Student: The target is a bacterial GIY-YIG domain-containing protein, with this sequence: MPIEDYYSKSESANVTFGPKQLRFSAALVKKYDLSNYKHARIGIDSELRRIYFAFQESGGPGIAKFWGRAEKKSGSKNIAMGSIYSDYDWLAPMQKEKDPAKRQFELEVIDPLDTEIYPKYKYFVTVGYAWAPDRNFHDESNYPEEPGVYRLKKDGEVVRIGETNNLSRRLKDHLKDFHGEVDTFDFEIVANDEERKAEQKRLFETFRANVGRLPKLNPQAS

The starting minibinder is: MTRPELIRQLTAISQDYAGRIEKGESAEEAIRLFREYYQRSKEAAAAGLPSLPPADQQFARGYLRQSQAALLHALERRLRALRR

Here is the predicted structure of the unmutated complex.
């Protein structure tokens, strides 16, 4: 008697980033009854790291085609990424990612009672790490034992940007050094060292473009 | 009201609700808590922003957007955890 591995045979309902396209699995198309739509309106929110979607029959300027190989309702569908990967640098890692599990995301439904973008979009995916809410800097129980990128703040102003392989250890060191100069912090969990350093560099570049200098508590020669 | 006072008020609201959303026992409770946060943060901003100089208003609006985004992500993380 041959041994038979038992796995769920159904494809997961997910959105997959490909080199040139965004693929909506057949299970996803069935789950949300998307087979009858030929087009998608796409919105990008770089602060939330989200791609938003509204599916529709009609095309138009700026409206993407939402196409599949099969005419049957069980087929997967695609949206061409066009220049999106080059226009939004936080998406570039998804284009290069070889592990399918790391470039697959659950399609989420926008709460209809919230956000300025709800009237236009219904679905979204979140790509990458999201900022945690601001936490009290003087309460060490708030310090995660995780690798990440962080921002130290005083009255909402970012005063330090950093990265570390251990947020708890780094924040305890900063608590000793910056007593009275920091009241809150936020962070993103970023396990990969290269991604973490690239994210810190992006945050410095954005801060310098907006403010004209590095944050006050960062070494200025770095 | 001054910018530091408004930012402290907005921060206090976000910290209170973030903790409660992260511990929400049901999807309905977590969503209700987020809706309360969103309304209260908008009300606090609406009350405090008119008394600020234009540059401080711009700063405070940016801070509010970032807080709202972080709280929305916290809600979504909780909803995923509850669906397991």
């Amino acid at each position: 008697m041959p041994i038979e591995d038992y796995y769920s045979k159904s494809e997961s309902a997910n959105v997959t980033f490909g080199p040139k396209q965004l693929r909506f699995s057949a299970a996803l198309v069935k789950k949300y009854d998307l087979s009858n739509y030929k087009h998608a309106r796409i919105g990008i929110d770089s602060e939330l790291r989200r791609i938003y979607f509204a599916f529709q029959e009609s095309g138009g300027p700026g409206i993407a085609k939402f196409w599949g190989r099969a005419e049957k309702k069980s087929g997967s569908k695609n949206i061409a990424m066009g220049s999106i990967y080059s226009d939004y640098d936080w998406l570039a890692p998804m284009q290069k990612e070889k592990d399918p599990a790391k470039r697959q995301f659950e399609l989420e439904v926008i709460d209809p009672l919230d956000t300025e973008i709800y009237p236009k979009y219904k679905y979204f995916v979140t790509v990458g790490y999201a900022w945690a809410p601001d936490r009290n800097f003087h309460d060490e129980s708030n310090y995660p034992e995780e690798p990440g990128v962080y921002r130290l703040k005083k009255d909402g102003e970012v005063v330090r940007i950093g990265e570390t392989n251990n947020l708890s250890r780094r924040l305890k060191d900063h608590l000793k050094d910056f007593h009275g100069e920091v009241d809150t912090f936020d962070f993103e969990i970023v396990a990969n060292d290269e991604e973490r350093k690239a994210e810190q560099k992006r945050l410095f570049e954005t801060f310098r473009a907006n403010v004209g200098r590095l944050p006050k508590l960062n070494p200025q020669a770095s | 009201m001054t910018r530091p006072e408004l930012i402290r008020q907005l921060t206090a609201i976000s910290q209170d609700y973030a903790g409660r959303i992260e511990k929400g026992e049901s999807a309905e409770e977590a969503i209700r808590l987020f809706r309360e946060y969103y309304q209260r943060s908008k009300e606090a901003a609406a009350a405090g922003l008119p008394s600020l100089p234009p540059a401080d208003q711009q700063f405070a609006r940016g801070y509010l957007r970032q807080s709202q985004a972080a709280l929305l992500h916290a809600l979504e993380r909780r909803l995923r955890a509850l669906r397991r």

Tutor: Every structure and outcome we discuss is computed, not measured.

Student: What verdict would you give E22R/Y38F/E76D for binding the target?

Tutor: Unfavourable; predicted binding goes down, and no reliable pose emerges. On the binder, E22 and Y38 have no steady contacts, while E76 forms a salt bridge with target R50. The shorter aspartate may not reach that far, but the three mutations can't be separated here.

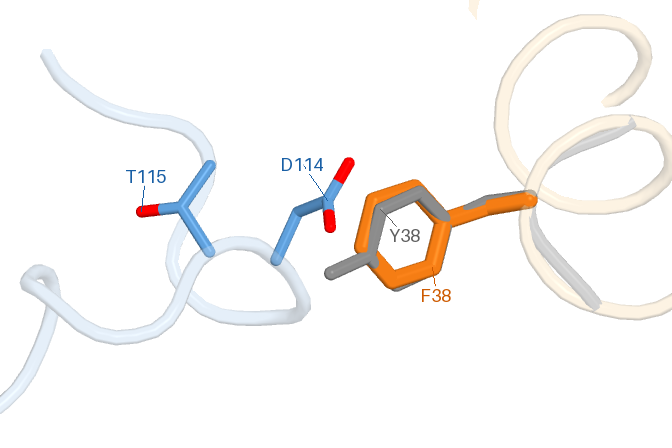
Y38F laid onto the starting pose near target D114 and T115, with the old side chain gray, the new one orange and target residues blue. Here and below, any dashes link polar atoms that lie close in one sampled model; the text goes by what most predictions agree on, which may be fewer bonds.

Student: True or false: A70L would boost the binder's affinity.

Tutor: False; predicted affinity drops sharply. A70, in the binder's third helix, sits against target P133, and with leucine the model cannot place the binder confidently. The space probably suits only a small side chain.

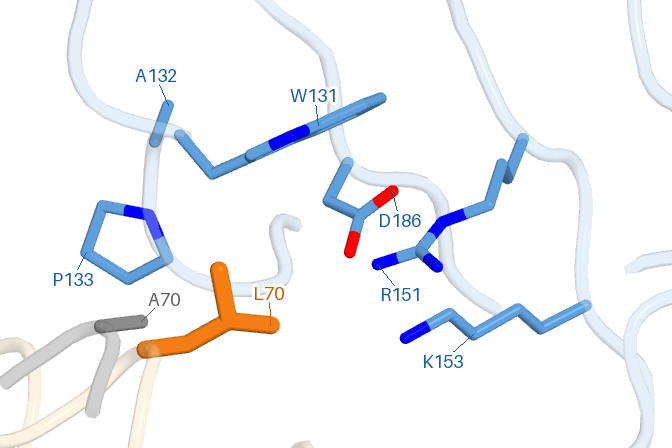
A70L with target W131, A132 and P133.

Student: Tell me whether K42N/E76W affects binding.

Tutor: It seems to: predicted binding improves greatly, making this the template for the next variant. Binder position 42 has no steady contact either way. Position 76 trades its salt bridge with target R50 for packing on target F124. Burying aromatic surface could explain the gain, though E76W isn't tested alone.

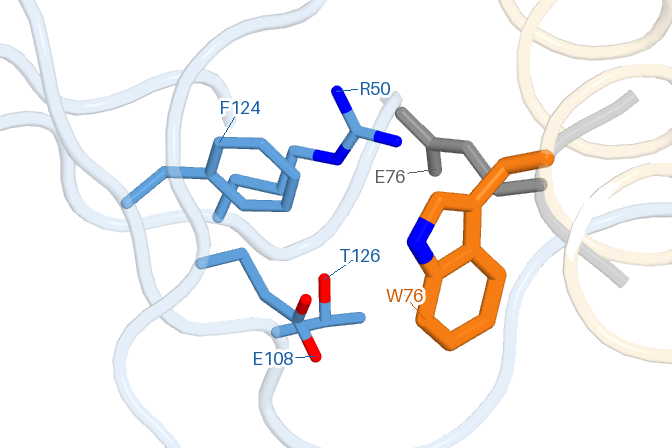
E76W with target R50, E108 and F124.

Student: Describe the binding consequence of Y38V.

Tutor: Decline, and the predicted fall is large. In the template, Y38 of the second helix rests on target I117; with valine, the pose becomes uncertain. A short, branched side chain probably cannot replace the ring.

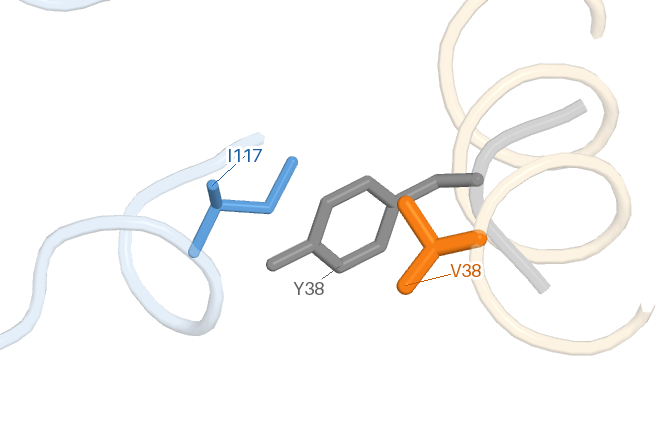
Y38V with target I117.

Student: What is your verdict on Q15M?

Tutor: Favourable; predicted binding goes up, and we keep it. Q15, in the first helix, only grazes the target, whereas methionine packs along the target loop at D134, R135 and N136. Binder A74 also gains contact with target P133. A flexible, nonpolar chain can plausibly settle against the carbon atoms of even a polar loop.

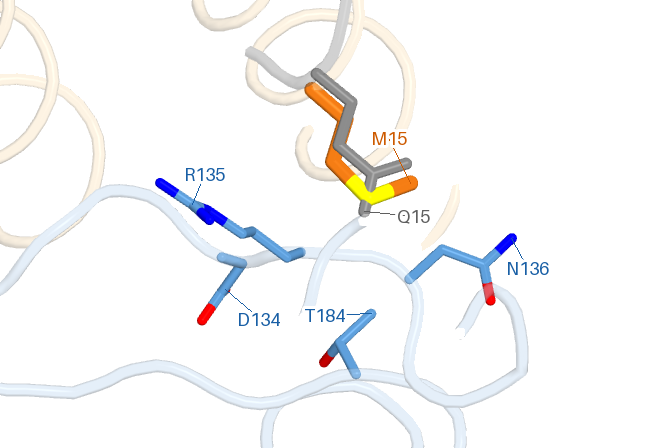
Q15M with target D134, R135, N136 and T184.

Student: True or false: K23R/N42K/Q66E would raise affinity.

Tutor: False; predicted affinity stays about level, so the template stands. Binder position 23 stays out of contact, K42 hydrogen-bonds to the backbone of target L113, and position 66 swaps packing on target E47 for a salt bridge with target R151. The pose shifts, costing binder F34 its packing on target L113 and I117. Gains and losses may cancel.

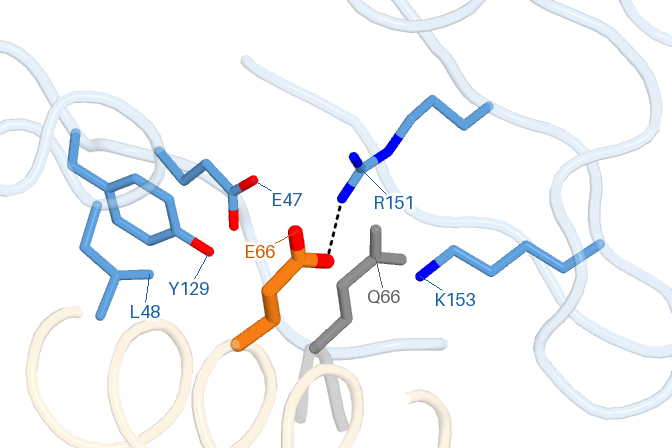
Q66E with target E47, R151 and K153.

Student: Does N42K/L72I/R77M affect binding?

Tutor: It seems to: predicted binding improves, and all three mutations carry forward. I72, in the third helix, keeps leucine's contacts with target L48 and I117 and adds Y118. Binder positions 42 and 77 have no steady contact before or after. A snugger hydrophobic fit is plausible, but nothing isolates L72I.

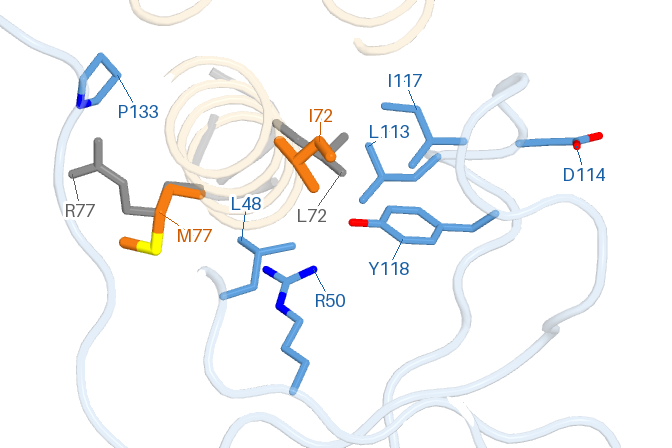
L72I and R77M with target L48, I117, Y118 and P133.

Student: What follows from E22K/I72R/L79F?

Tutor: Decline, predicted to be severe, with no dependable pose. I72R puts a charge where the binder meets the target's hydrophobic L48, I117 and Y118. E22K brings a positive charge near target R135, while binder L79 has no steady contact to lose. Either new charge could hurt.

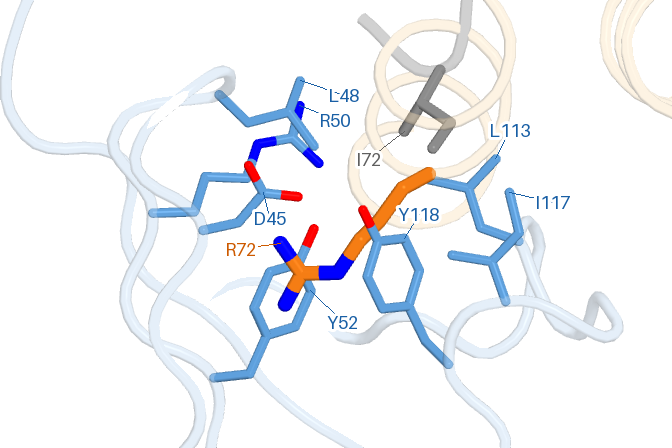
I72R laid onto the template's pose near target L48, I117 and Y118.

Student: What verdict would you give M15S/I31L/F59L?

Tutor: Unfavourable; predicted binding goes far down. S15 loses methionine's hold on the target loop, and L59 keeps target E157 but loses G156. Binder R8's salt bridge to target D155 also goes. New contacts, including L31 on target D111 and L113, apparently don't compensate. The loss at 15 fits the earlier gain from methionine, without proving the cause.

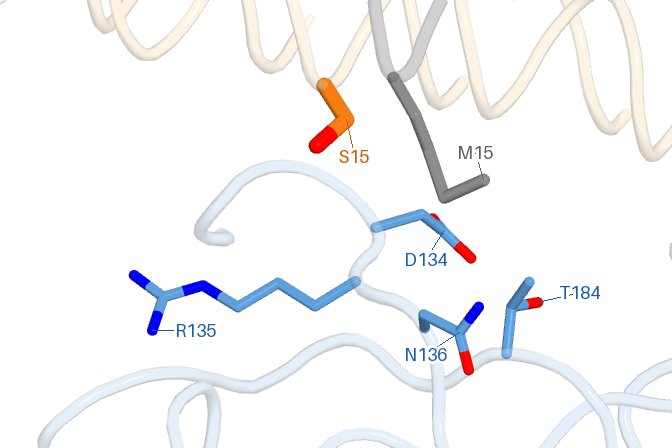
M15S with target D134, R135 and N136.

Student: True or false: Q66E alone would boost affinity.

Tutor: False; predicted affinity goes down. Q66, in the third helix, lightly brushes target E47, R151 and K153. Glutamate forms a salt bridge with R151, but the nearby acidic E47 and the cost of stripping water from a charge may outweigh it.

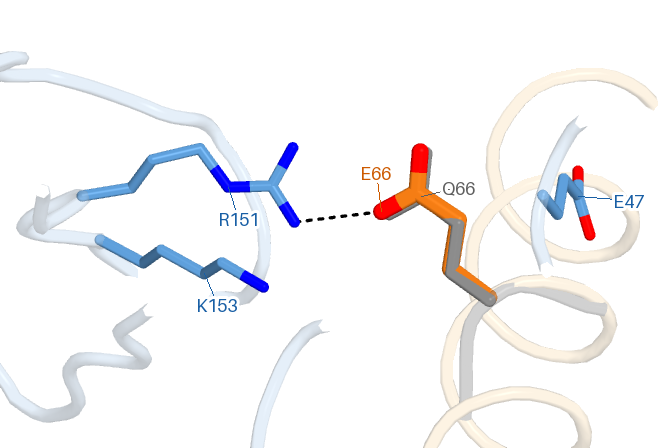
Q66E with target E47, R151 and K153.

Student: Tell me whether E22R/Y38F affects binding.

Tutor: It doesn't appear to in the prediction, so neither is kept. R22 sits near the like-charged target R135, and F38 loses tyrosine's contact with target I117, yet the pair is tolerated. That casts suspicion on E76D in the first variant, although the template has since changed.

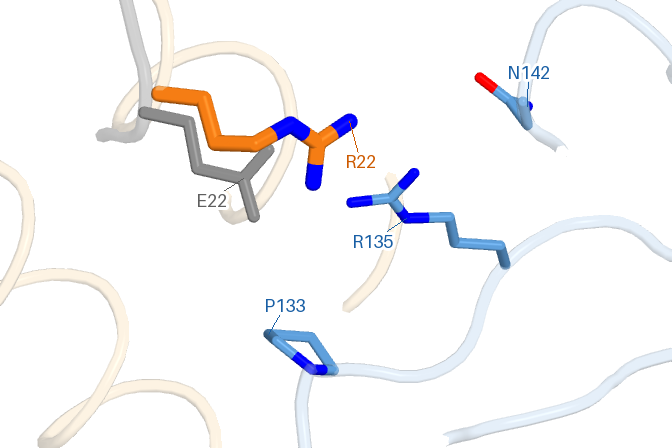
E22R with target P133, R135 and N142.

Student: Give me a verdict on I7L/R8K/Q66N.

Tutor: Decline; the predicted loss is large, and the binder finds no convincing pose. In the template, I7 packs on target D155 and R8 forms a salt bridge with it, while Q66 lies near target E47 and K153. These conservative swaps still alter shape or reach, and any could be responsible.

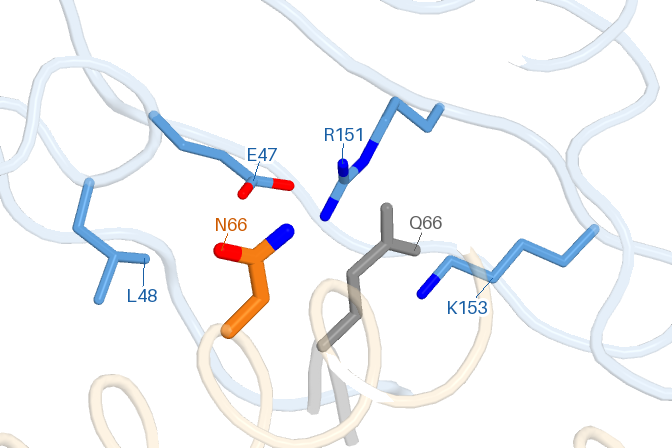
Q66N with target E47, L48, R151 and K153.

Student: Your verdict on R35I?

Tutor: Favourable; predicted binding goes up, and this becomes the template. R35, in the second helix, only skims target D114, and isoleucine makes no steady contact. The pose shifts, though: binder K42 forms a salt bridge with target D111, Q58 packs on target E116, and R61 hydrogen-bonds to target T115. Some packing on target E47, L48 and I117 is lost. The benefit seems indirect, perhaps from better seating against this acidic loop.

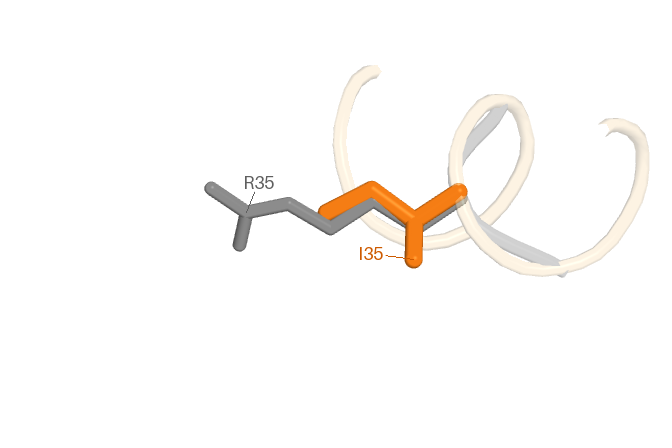
R35I with the old binder laid onto the new pose, and no target residue close enough to draw.

Student: True or false: M15A/Y63P would boost affinity.

Tutor: False; predicted affinity falls steeply, leaving no trustworthy pose. Alanine removes most of the side chain that covers the target loop. Proline removes binder Y63's hydrogen bond to target D134 and its packing on target G156, and may kink the third helix. Either could suffice.

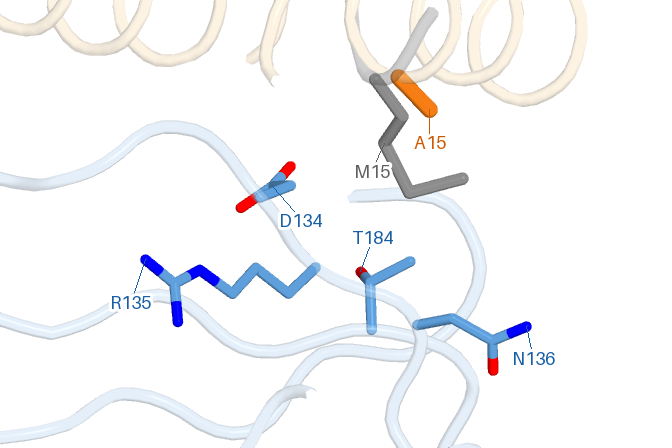
M15A laid onto the template's pose near target D134, R135 and N136.

Student: Does Y38I affect binding?

Tutor: It seems to: predicted binding weakens greatly. Y38 now only grazes target D111, and isoleucine has no steady contact, so direct contacts explain little. The pose shifts, and binder K42, Q58 and R61 lose the contacts gained with R35I. Since valine also fares badly and phenylalanine is tolerated, a ring here may help position the helices.

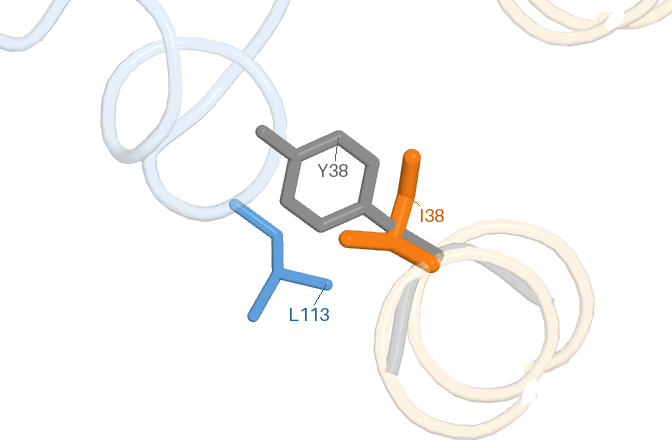
Y38I near target L113, with the old binder laid onto the new pose.

Student: Describe the consequence of F59A/Y63F.

Tutor: Decline, by the prediction. A59 gives up packing on target G156 and E157. F63 still rests on G156 but lacks the hydroxyl that bonds to target D134. Binder Q66 also loses a hydrogen bond to target E47. Both mutations remove something plausibly useful, so the blame is unresolved.

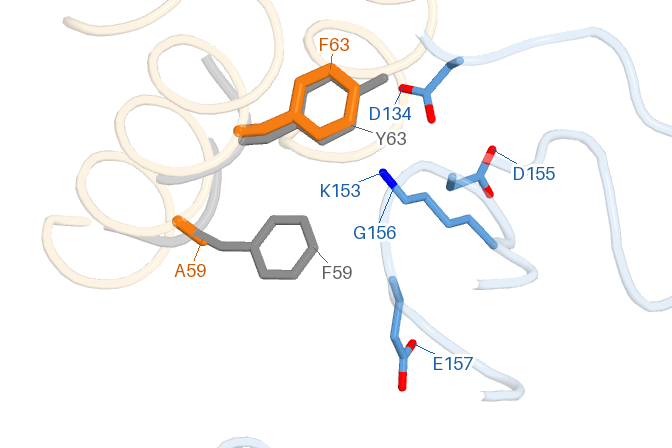
F59A and Y63F with target D134, G156 and E157.

Student: What verdict would you give Q66E on the current template?

Tutor: Unfavourable; predicted binding goes down. Q66 now hydrogen-bonds to target E47 and K153 and packs on target L48. Glutamate keeps that packing and pairs with target R151, but sets its negative charge beside E47. Binder R61 also loses its bond to target T115. An amide both donates and accepts hydrogen bonds, which probably suits these mixed charges better.

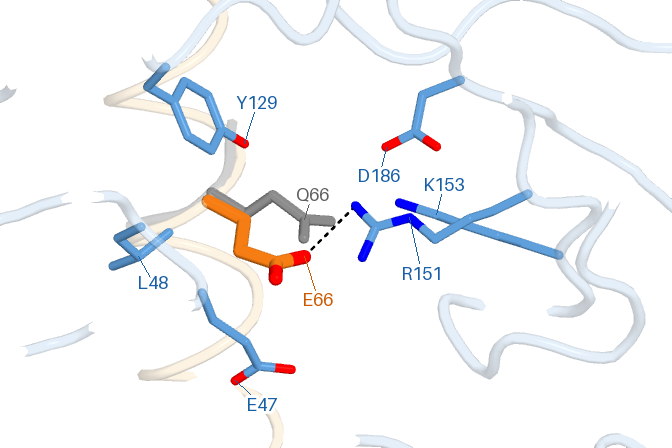
Q66E with target E47, L48, R151 and K153.

Student: True or false: Q66A would raise affinity.

Tutor: False; predicted affinity drops sharply, and the pose is no longer credible. Alanine cannot hydrogen-bond to target E47 or K153 and offers L48 less surface. Avoiding a negative charge is apparently not enough; the site seems to need glutamine's reach and polarity.

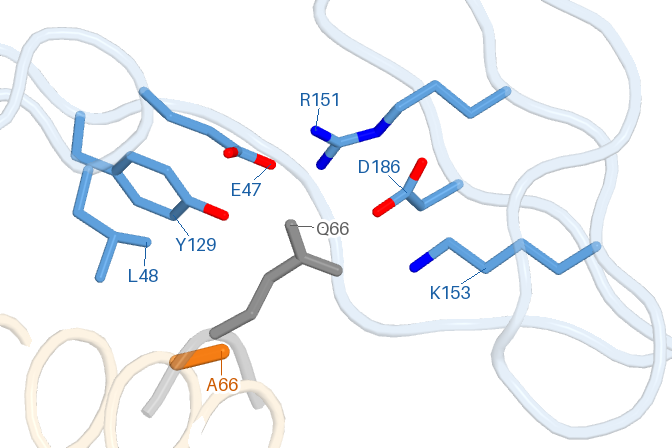
Q66A laid onto the template's pose near target E47, L48 and K153.

Student: Which design is best overall?

Tutor: The template that emerges from R35I, with a confident modelled interface and far better predicted binding than the start. It carries Q15M/R35I/L72I/E76W/R77M, with lysine restored at 42.

Its sequence is: MTRPELIRQLTAISMDYAGRIEKGESAEEAIRLFIEYYQRSKEAAAAGLPSLPPADQQFARGYLRQSQAALIHALWMRLRALRR

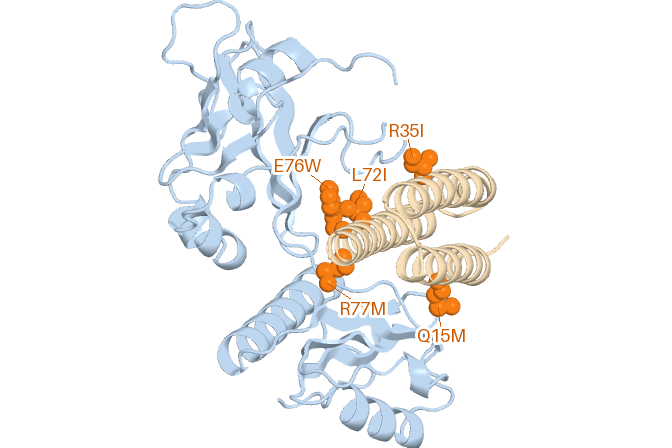
The final complex, with the target pale blue, the binder pale orange and side chains that differ from the start as orange spheres.

Student: So what does this target want from a binder?

Tutor: The predictions favor a third helix that carries most of the interface. It needs small A70 against target P133, flanked by L71 and A74, and a neutral amide, Q66, between target E47 and K153. Aromatic F59 and Y63 cover target G156, with the tyrosine hydroxyl reaching target D134.

On the first helix, they favor long, nonpolar M15 along target D134 to N136, with I7 and R8 on target D155. Binder K42, R61 and R65 supply positive charge to the target's acidic D111, E116 and D114. A ring at binder 38 and isoleucine at 35 seem to help indirectly. Hydrophobic I72 and W76 arrive in improved variants, but neither is isolated or among the final pose's steady contacts.

The predictions argue against bulk at binder position 70, valine or isoleucine at 38, and glutamate or alanine at 66. Less certainly, because other mutations accompany them, they discourage small residues at 15 or 59, proline at 63 and charge at 72. A new salt bridge alone does not ensure better predicted binding.